User: An isoleucine on a loop sits beside a helical surface rich in alanine and methionine in this archaeal Roadblock/LAMTOR2 domain-containing protein. How does a 63-residue minibinder meet that site?

Target: MLADGAARLQTVLAELRRLPGILGVTIARRDGILIAHSLPKNMDPKKIAAMAAAIVGTSEMAAVEMGLGTFNQSIVDTHIGKLMATGAGEEAILVTMLRNEANMGLIHLSVDRAVQSIAGILLAQEVPA

Starting binder: SSMRELWKRLFSSGIKQNRDRRRRLRAEARRAPDGGSPASQERIEATTAVIEVLEEMLAAVEA

Predicted structure:
């Protein structure tokens, strides 16, 4: 990860964290590598990255098995909050943890913009200088 | 149920895929002139963490 790319990712995460109802955000690779995070101290970012990779990988396989098409996102919906795992390009996952009171319309719009930005930033890292 | 069997199969497949990936990463690290870079070790550790999560999910479905 180039230093410029890491700073740009942190800016994307900071913008998401300003939204009401977001408890934390993490960027992980599909293989479980932690890329970046903005989380409360009581949350383990590496464990969240591993869980996201397992959830997304299994969900992708289930979607193929059921003929539902290409994976877009997984949502774990509970009585106290939600965990959203959204694909960010071919290799990354944005994990967003939310309170149930969050404005889901605004959240979905903001997450869609964020994953496009994340994918662009990570793709730029793949072209060597 | 048929849904339970589906998830058992998917978790098992994910475990196998990640074990194969870890085996390849370990083999690459053994052949590296420096004994494996810190980035290489990080990938091995992350893959191990994913395997552990999948094993817990499989165990939960089997219980």
């Amino acid at each position: 990860m180039l230093a410029d790319g890491a700073a740009r990712l942190q800016t994307v995460l900071a913008e998401l964290r300003r939204l009401p109802g977001i408890l934390g955000v993490t960027i992980a690779r599909r293989d479980g590598i932690l890329i970046a995070h903005s989380l409360p101290k009581n949350m383990d970012p590496k464990k969240i990255a591993a869980m996201a990779a397992a959830i997304v990988g299994t969900s992708e396989m289930a979607a193929v098995e059921m003929g539902l098409g290409t994976f877009n996102q997984s949502i774990v919906d509970t009585h106290i909050g939600k965990l959203m795992a959204t694909g960010a390009g071919e290799e990354a996952i944005l994990v967003t943890m939310l309170r149930n009171e969050a404005n889901m319309g605004l959240i979905h719009l903001s997450v869609d913009r964020a994953v496009q930005s994340i994918a662009g930033i990570l793709l730029a890292q793949e072209v060597p200088a | 149920s048929s849904m339970r069997e589906l998830w058992k199969r998917l978790f098992s497949s994910g475990i196998k895929q990640n074990r194969d990936r870890r085996r390849r990463l370990r083999a690459e690290a053994r052949r590296a002139p420096d004994g494996g870079s810190p980035a290489s070790q990080e990938r091995i550790e992350a893959t191990t963490a994913v395997i552990e999560v999948l094993e817990e999910m499989l165990a939960a479905v089997e219980a």

Advisor: The structures here are computed, and every change in binding is a prediction, not a measurement. From the binder's first helix, Trp7, Leu10 and Phe11 gather around target Thr58, while Arg9 forms a salt bridge with target Glu65. Its second helix covers that loop isoleucine, Ile33, and the target's Ala50, Met51 and Ala54.

User: What do L6H and R9G do in the first helix?

Advisor: Predicted affinity falls. Binder Leu6 grazes target Glu65 and Met66, and histidine grazes only Glu65. Glycine removes the Arg9 salt bridge and may also loosen the helix, though the two substitutions are not tested separately.

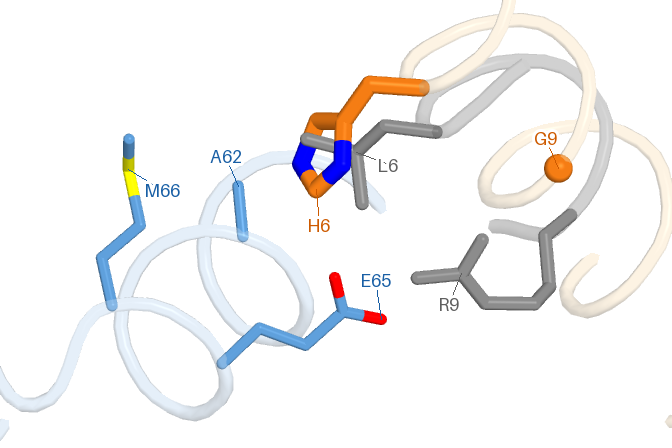
L6H and R9G near target Ala62, Glu65 and Met66, with old side chains gray, new ones orange and target residues blue. Dashes in these pictures mark polar contacts in a single prediction; the text counts only contacts that most of the models share.

User: And E42K with R43F, in the second helix?

Advisor: This candidate comes out far behind the start in the prediction. Both positions rest against target Ile33 before and after, so the contacts do not explain the loss.

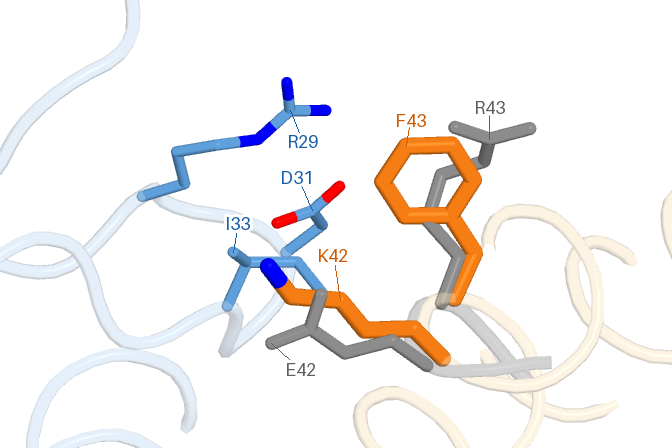
R43F and E42K beside target Arg29, Asp31 and Ile33.

User: How about T47S and V50L?

Advisor: Predicted affinity falls sharply, and the binder has no reliable placement. Originally, binder Thr47 brushes target Asp31, and binder Val50 lies against target Ala50 and Ala54. The longer leucine may not fit where the helices approach so closely.

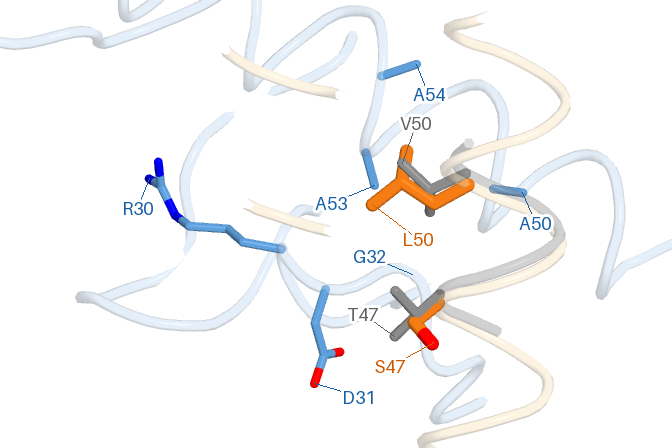
V50L and T47S with target Asp31, Gly32, Ala50 and Ala54.

User: What happens with E42R and A46Q?

Advisor: The prediction puts this pair far behind, with no dependable bound arrangement. In the starting binder, Glu42 contacts target Ile33, and Ala46 nestles against target Gly32 and Ile33. Glutamine plausibly needs more room than that loop offers, though the charge reversal may matter too.

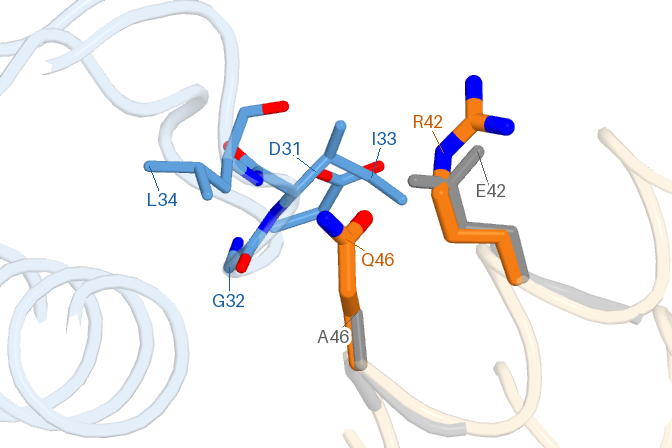
A46Q and E42R, laid onto the earlier design's pose, near target Asp31, Gly32, Ile33 and Leu34.

User: What about L6K, F11L and V53T together?

Advisor: They come out behind in the prediction. Binder Lys6 loses the faint touch on target Met66, Leu11 hardly reaches target Thr58, and Thr53 keeps target Met51 and Ala54 but loses Ala50. The missing aromatic ring and a hydroxyl on a nonpolar surface could both contribute.

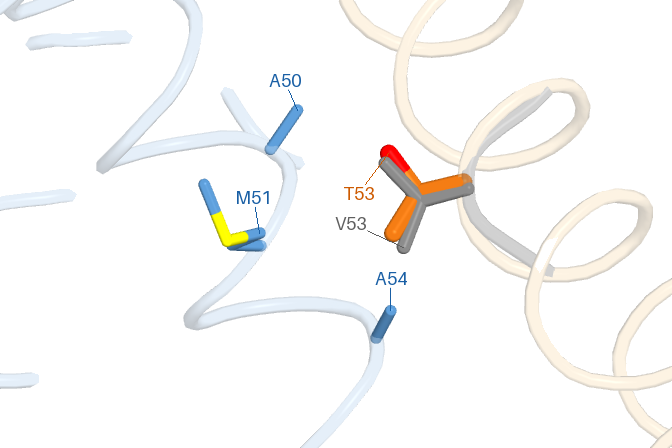
V53T against target Ala50, Met51 and Ala54.

User: How does F11W with V53R fare?

Advisor: Predicted affinity falls steeply, and where the binder sits becomes uncertain. Tryptophan enlarges the ring that meets target Thr58, while arginine brings a long, charged chain to where valine covers target Ala50, Met51 and Ala54. That nonpolar patch seems a poor home for a charge. The start remains the current lead.

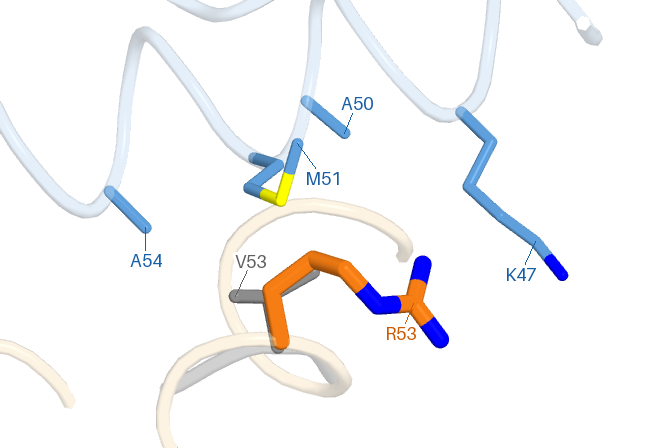
V53R near target Lys47, Ala50, Met51 and Ala54.

User: And F11Y with A49L?

Advisor: Predicted affinity rises, making this the current lead. Tyrosine keeps an aromatic ring on target Thr58. Binder Ala49, in the second helix, only skims target Ala50, whereas leucine lies against target Lys46, probably using the hydrocarbon part of the lysine. The pair gains even though binder Val50 loses contact with target Ala54.

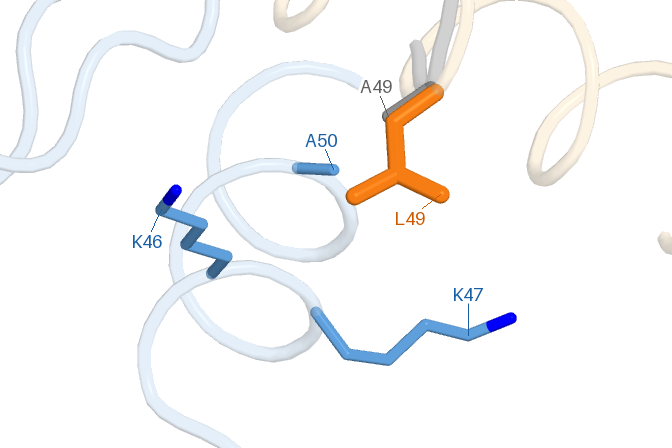
A49L beside target Lys46, Lys47 and Ala50.

User: From there, what do A27S and L49S do?

Advisor: The candidate comes out behind in the prediction. Binder position 27, in the first helix, has no lasting contact either way. Ser49 gives up target Lys46 and merely brushes target Ala50, while binder Val50 regains target Ala54. Losing the leucine looks the likelier cause.

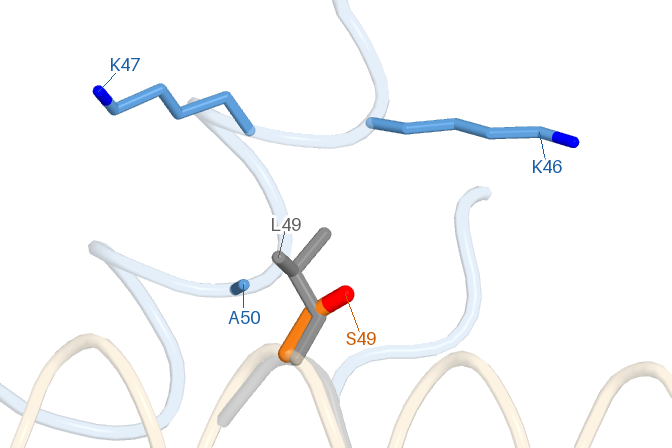
L49S beside target Lys46, Lys47 and Ala50.

User: What of L6K with V50M?

Advisor: There is a large fall in predicted affinity. Binder Lys6 loses the light contacts with target Glu65 and Met66. Where binder Val50 meets only target Ala50, methionine also reaches target Asp31, Gly32 and Ala53. Yet binder Val53 loses target Ala50, and binder Met57 loses target Ala54. As with leucine, a longer side chain at position 50 may wedge the helices apart.

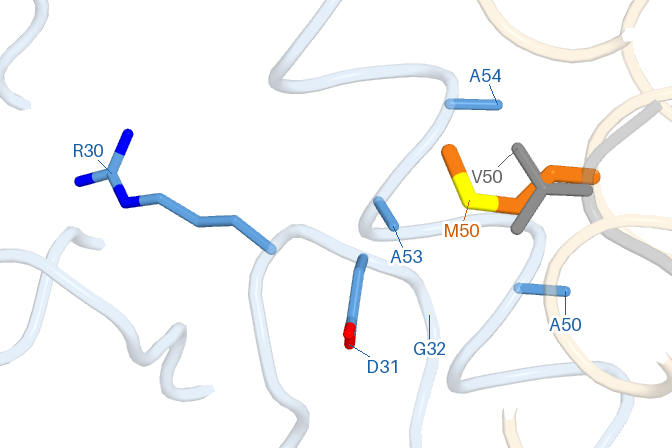
V50M among target Asp31, Gly32, Ala50, Ala53 and Ala54.

User: And A46G with L54V?

Advisor: These land far behind in the prediction, without a trustworthy placement. Glycine removes the methyl group that rests on target Gly32 and Ile33, and valine shortens the side chain that reaches target Ala54. Both also favor helices less than the residues they replace, which could unsettle the second helix.

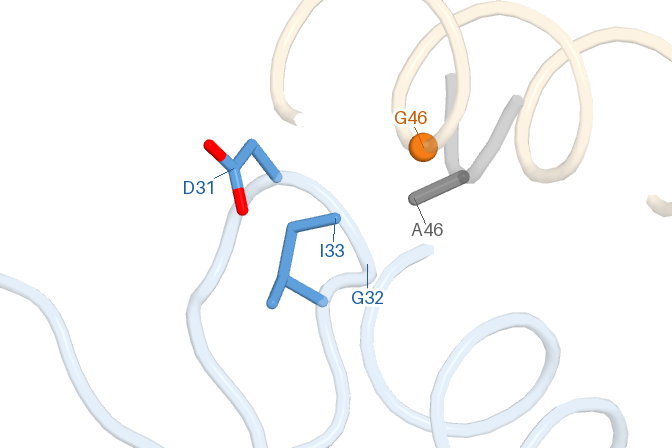
A46G next to target Asp31, Gly32 and Ile33.

User: What follows from R9E and S13F?

Advisor: Predicted affinity falls a long way. In the first helix, phenylalanine settles against target Met61, which serine only grazes. However, binder Glu9 loses the salt bridge to target Glu65 and may repel it. That reading agrees with the loss in the candidate carrying R9G.

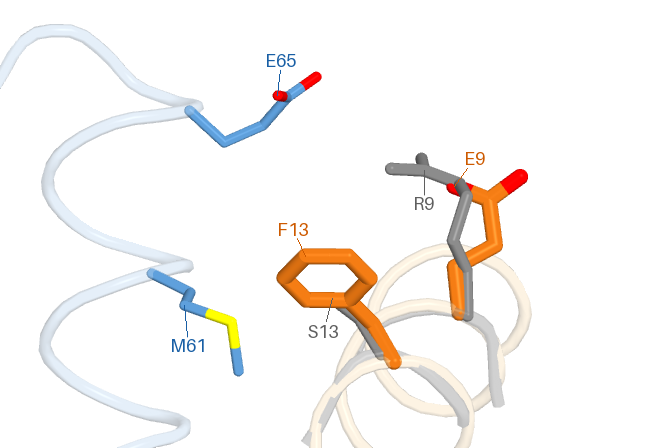
S13F and R9E with target Met61 and Glu65.

User: How about S13I with V53A?

Advisor: This pair comes out ahead in the prediction and joins the current lead. Binder Ile13 gives target Met61 a nonpolar partner, this time with Arg9 intact. Binder Val53 touches target Lys47, Ala50, Met51 and Ala54, and alanine keeps only Met51. Meanwhile, binder Val50 regains target Ala54 and binder Met57 reaches target Ile55, suggesting that the smaller residue lets the helix settle closer.

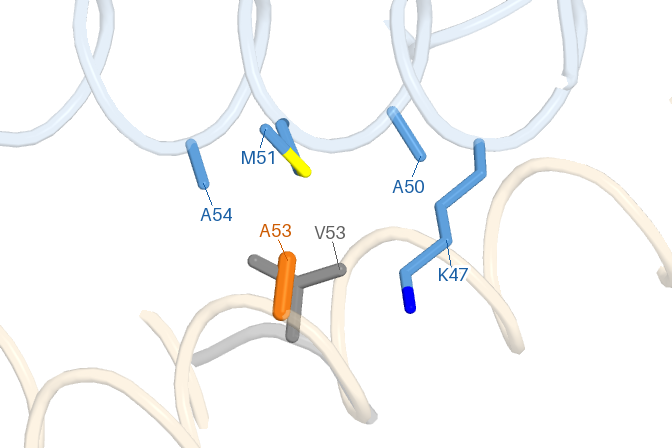
V53A against target Lys47, Ala50, Met51 and Ala54.

User: What do E42L, L54I and E56K do?

Advisor: Predicted affinity falls heavily. Binder Leu42 has only a faint hold on target Ile33, where glutamate rests against it. Binder Ile54 still meets target Ala54, and position 56 has no stable contact before or after. The weaker loop contact or isoleucine's different branching may matter, but the contacts explain little of so large a loss.

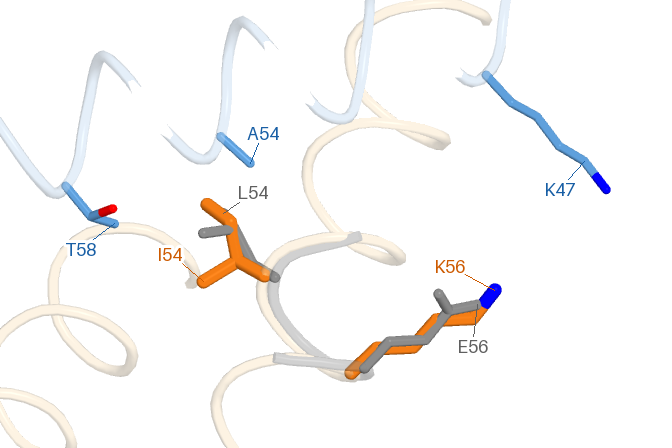
L54I and E56K near target Lys47, Ala54 and Thr58.

User: And M3F, Y11N and L49E?

Advisor: The prediction leaves this candidate far behind. Binder position 3 stays against target Met66, and Asn11 trades ring packing for a hydrogen bond to target Thr58. Binder Glu49 leaves target Lys46 despite their opposite charges and just skims target Ala50. The current lead's salt bridge from binder Glu45 to that lysine also disappears. Packing appears to serve positions 11 and 49 better than these polar groups do.

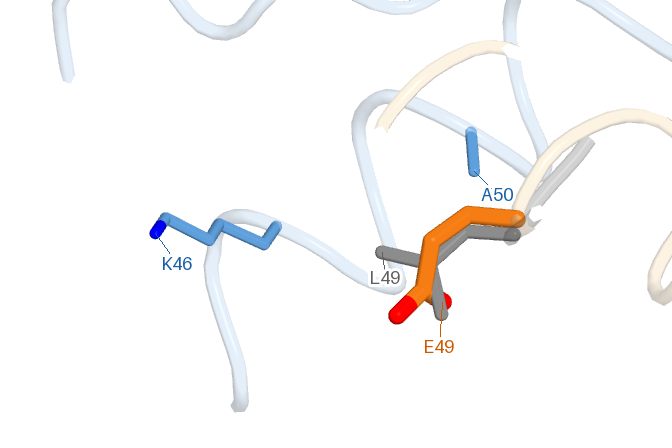
L49E beside target Lys46 and Ala50.

User: What happens with G14A, R21K and M57L?

Advisor: Predicted affinity rises, and all three enter the current lead. Binder Ala14 lightly touches target Thr58 as well as Met61, which glycine already grazes, and it may steady the first helix. Position 21 still just brushes target Asp31. Binder Leu57 lies on target Met51, whereas methionine lies on target Ala54 and Ile55. Binder Trp7 gains target Ser59, while binder Val50 loses target Ala54. No single substitution can take the credit.

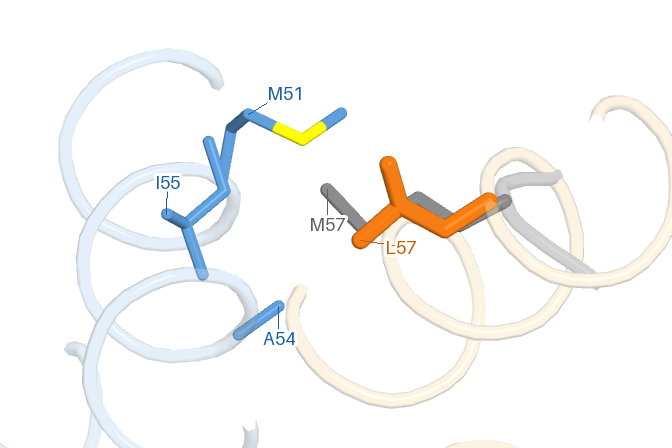
M57L with target Met51, Ala54 and Ile55.

User: How do Y11R, S40Q and E56G fare?

Advisor: They come out far behind in the prediction. Binder Arg11 loses the tyrosine's contact with target Thr58, and binder Trp7 slips off target Ser59. Position 40 makes no lasting contact either way, while Gly56 loses a slight touch on target Met51 and may weaken the second helix. The missing ring is again a plausible cause.

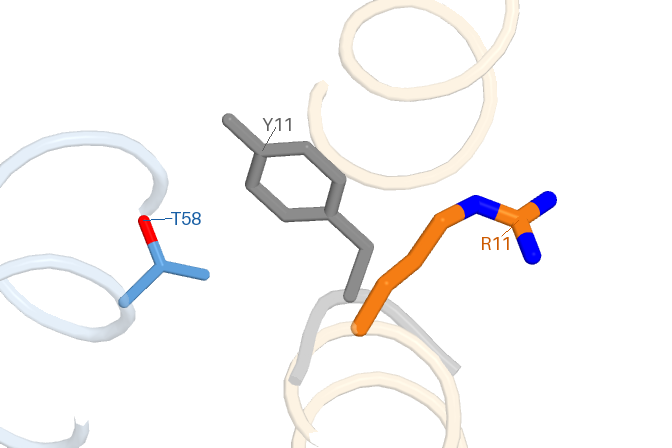
Y11R next to target Thr58.

User: Which design is best overall?

Advisor: The one carrying F11Y, S13I, G14A, R21K, A49L, V53A and M57L. It comes out far ahead of the start in the prediction, with a confidently modelled interface.

Final binder: SSMRELWKRLYSIAIKQNRDKRRRLRAEARRAPDGGSPASQERIEATTLVIEALEELLAAVEA

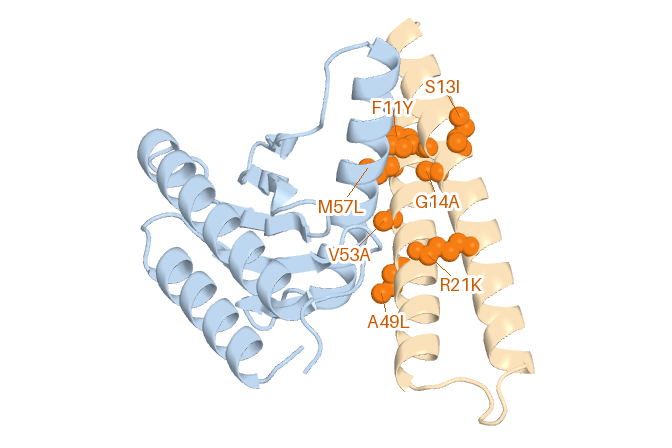
The whole final complex, with the target pale blue, the binder pale orange and side chains that differ from the start as orange spheres.

User: What does this target want from a binder?

Advisor: The predictions favor two helices with a closely fitted, mostly nonpolar face, though the substitutions come in groups and each position's preference is an inference. On the first helix, that means Trp7 and an aromatic ring at 11 over target Thr58, with Leu10 and Ile13 on target Met61. Salt bridges flank the face, from binder Arg9 to target Glu65 and from binder Glu45 to target Lys46.

On the second helix, they favor small residues where the fit seems tight: Ala46 on target Ile33, Val50 on target Ala50, and Ala53 on target Met51. Leucines at binder positions 49, 54 and 57 reach target Lys46, Ala54 and Met51, respectively. Binder Glu42 is worth keeping on target Ile33, since every candidate replacing it falls far behind. The predictions argue against added bulk at 46, 50 or 53, polar residues at 49 or 53, new glycines in the helices, and giving up either Arg9 or the ring at 11.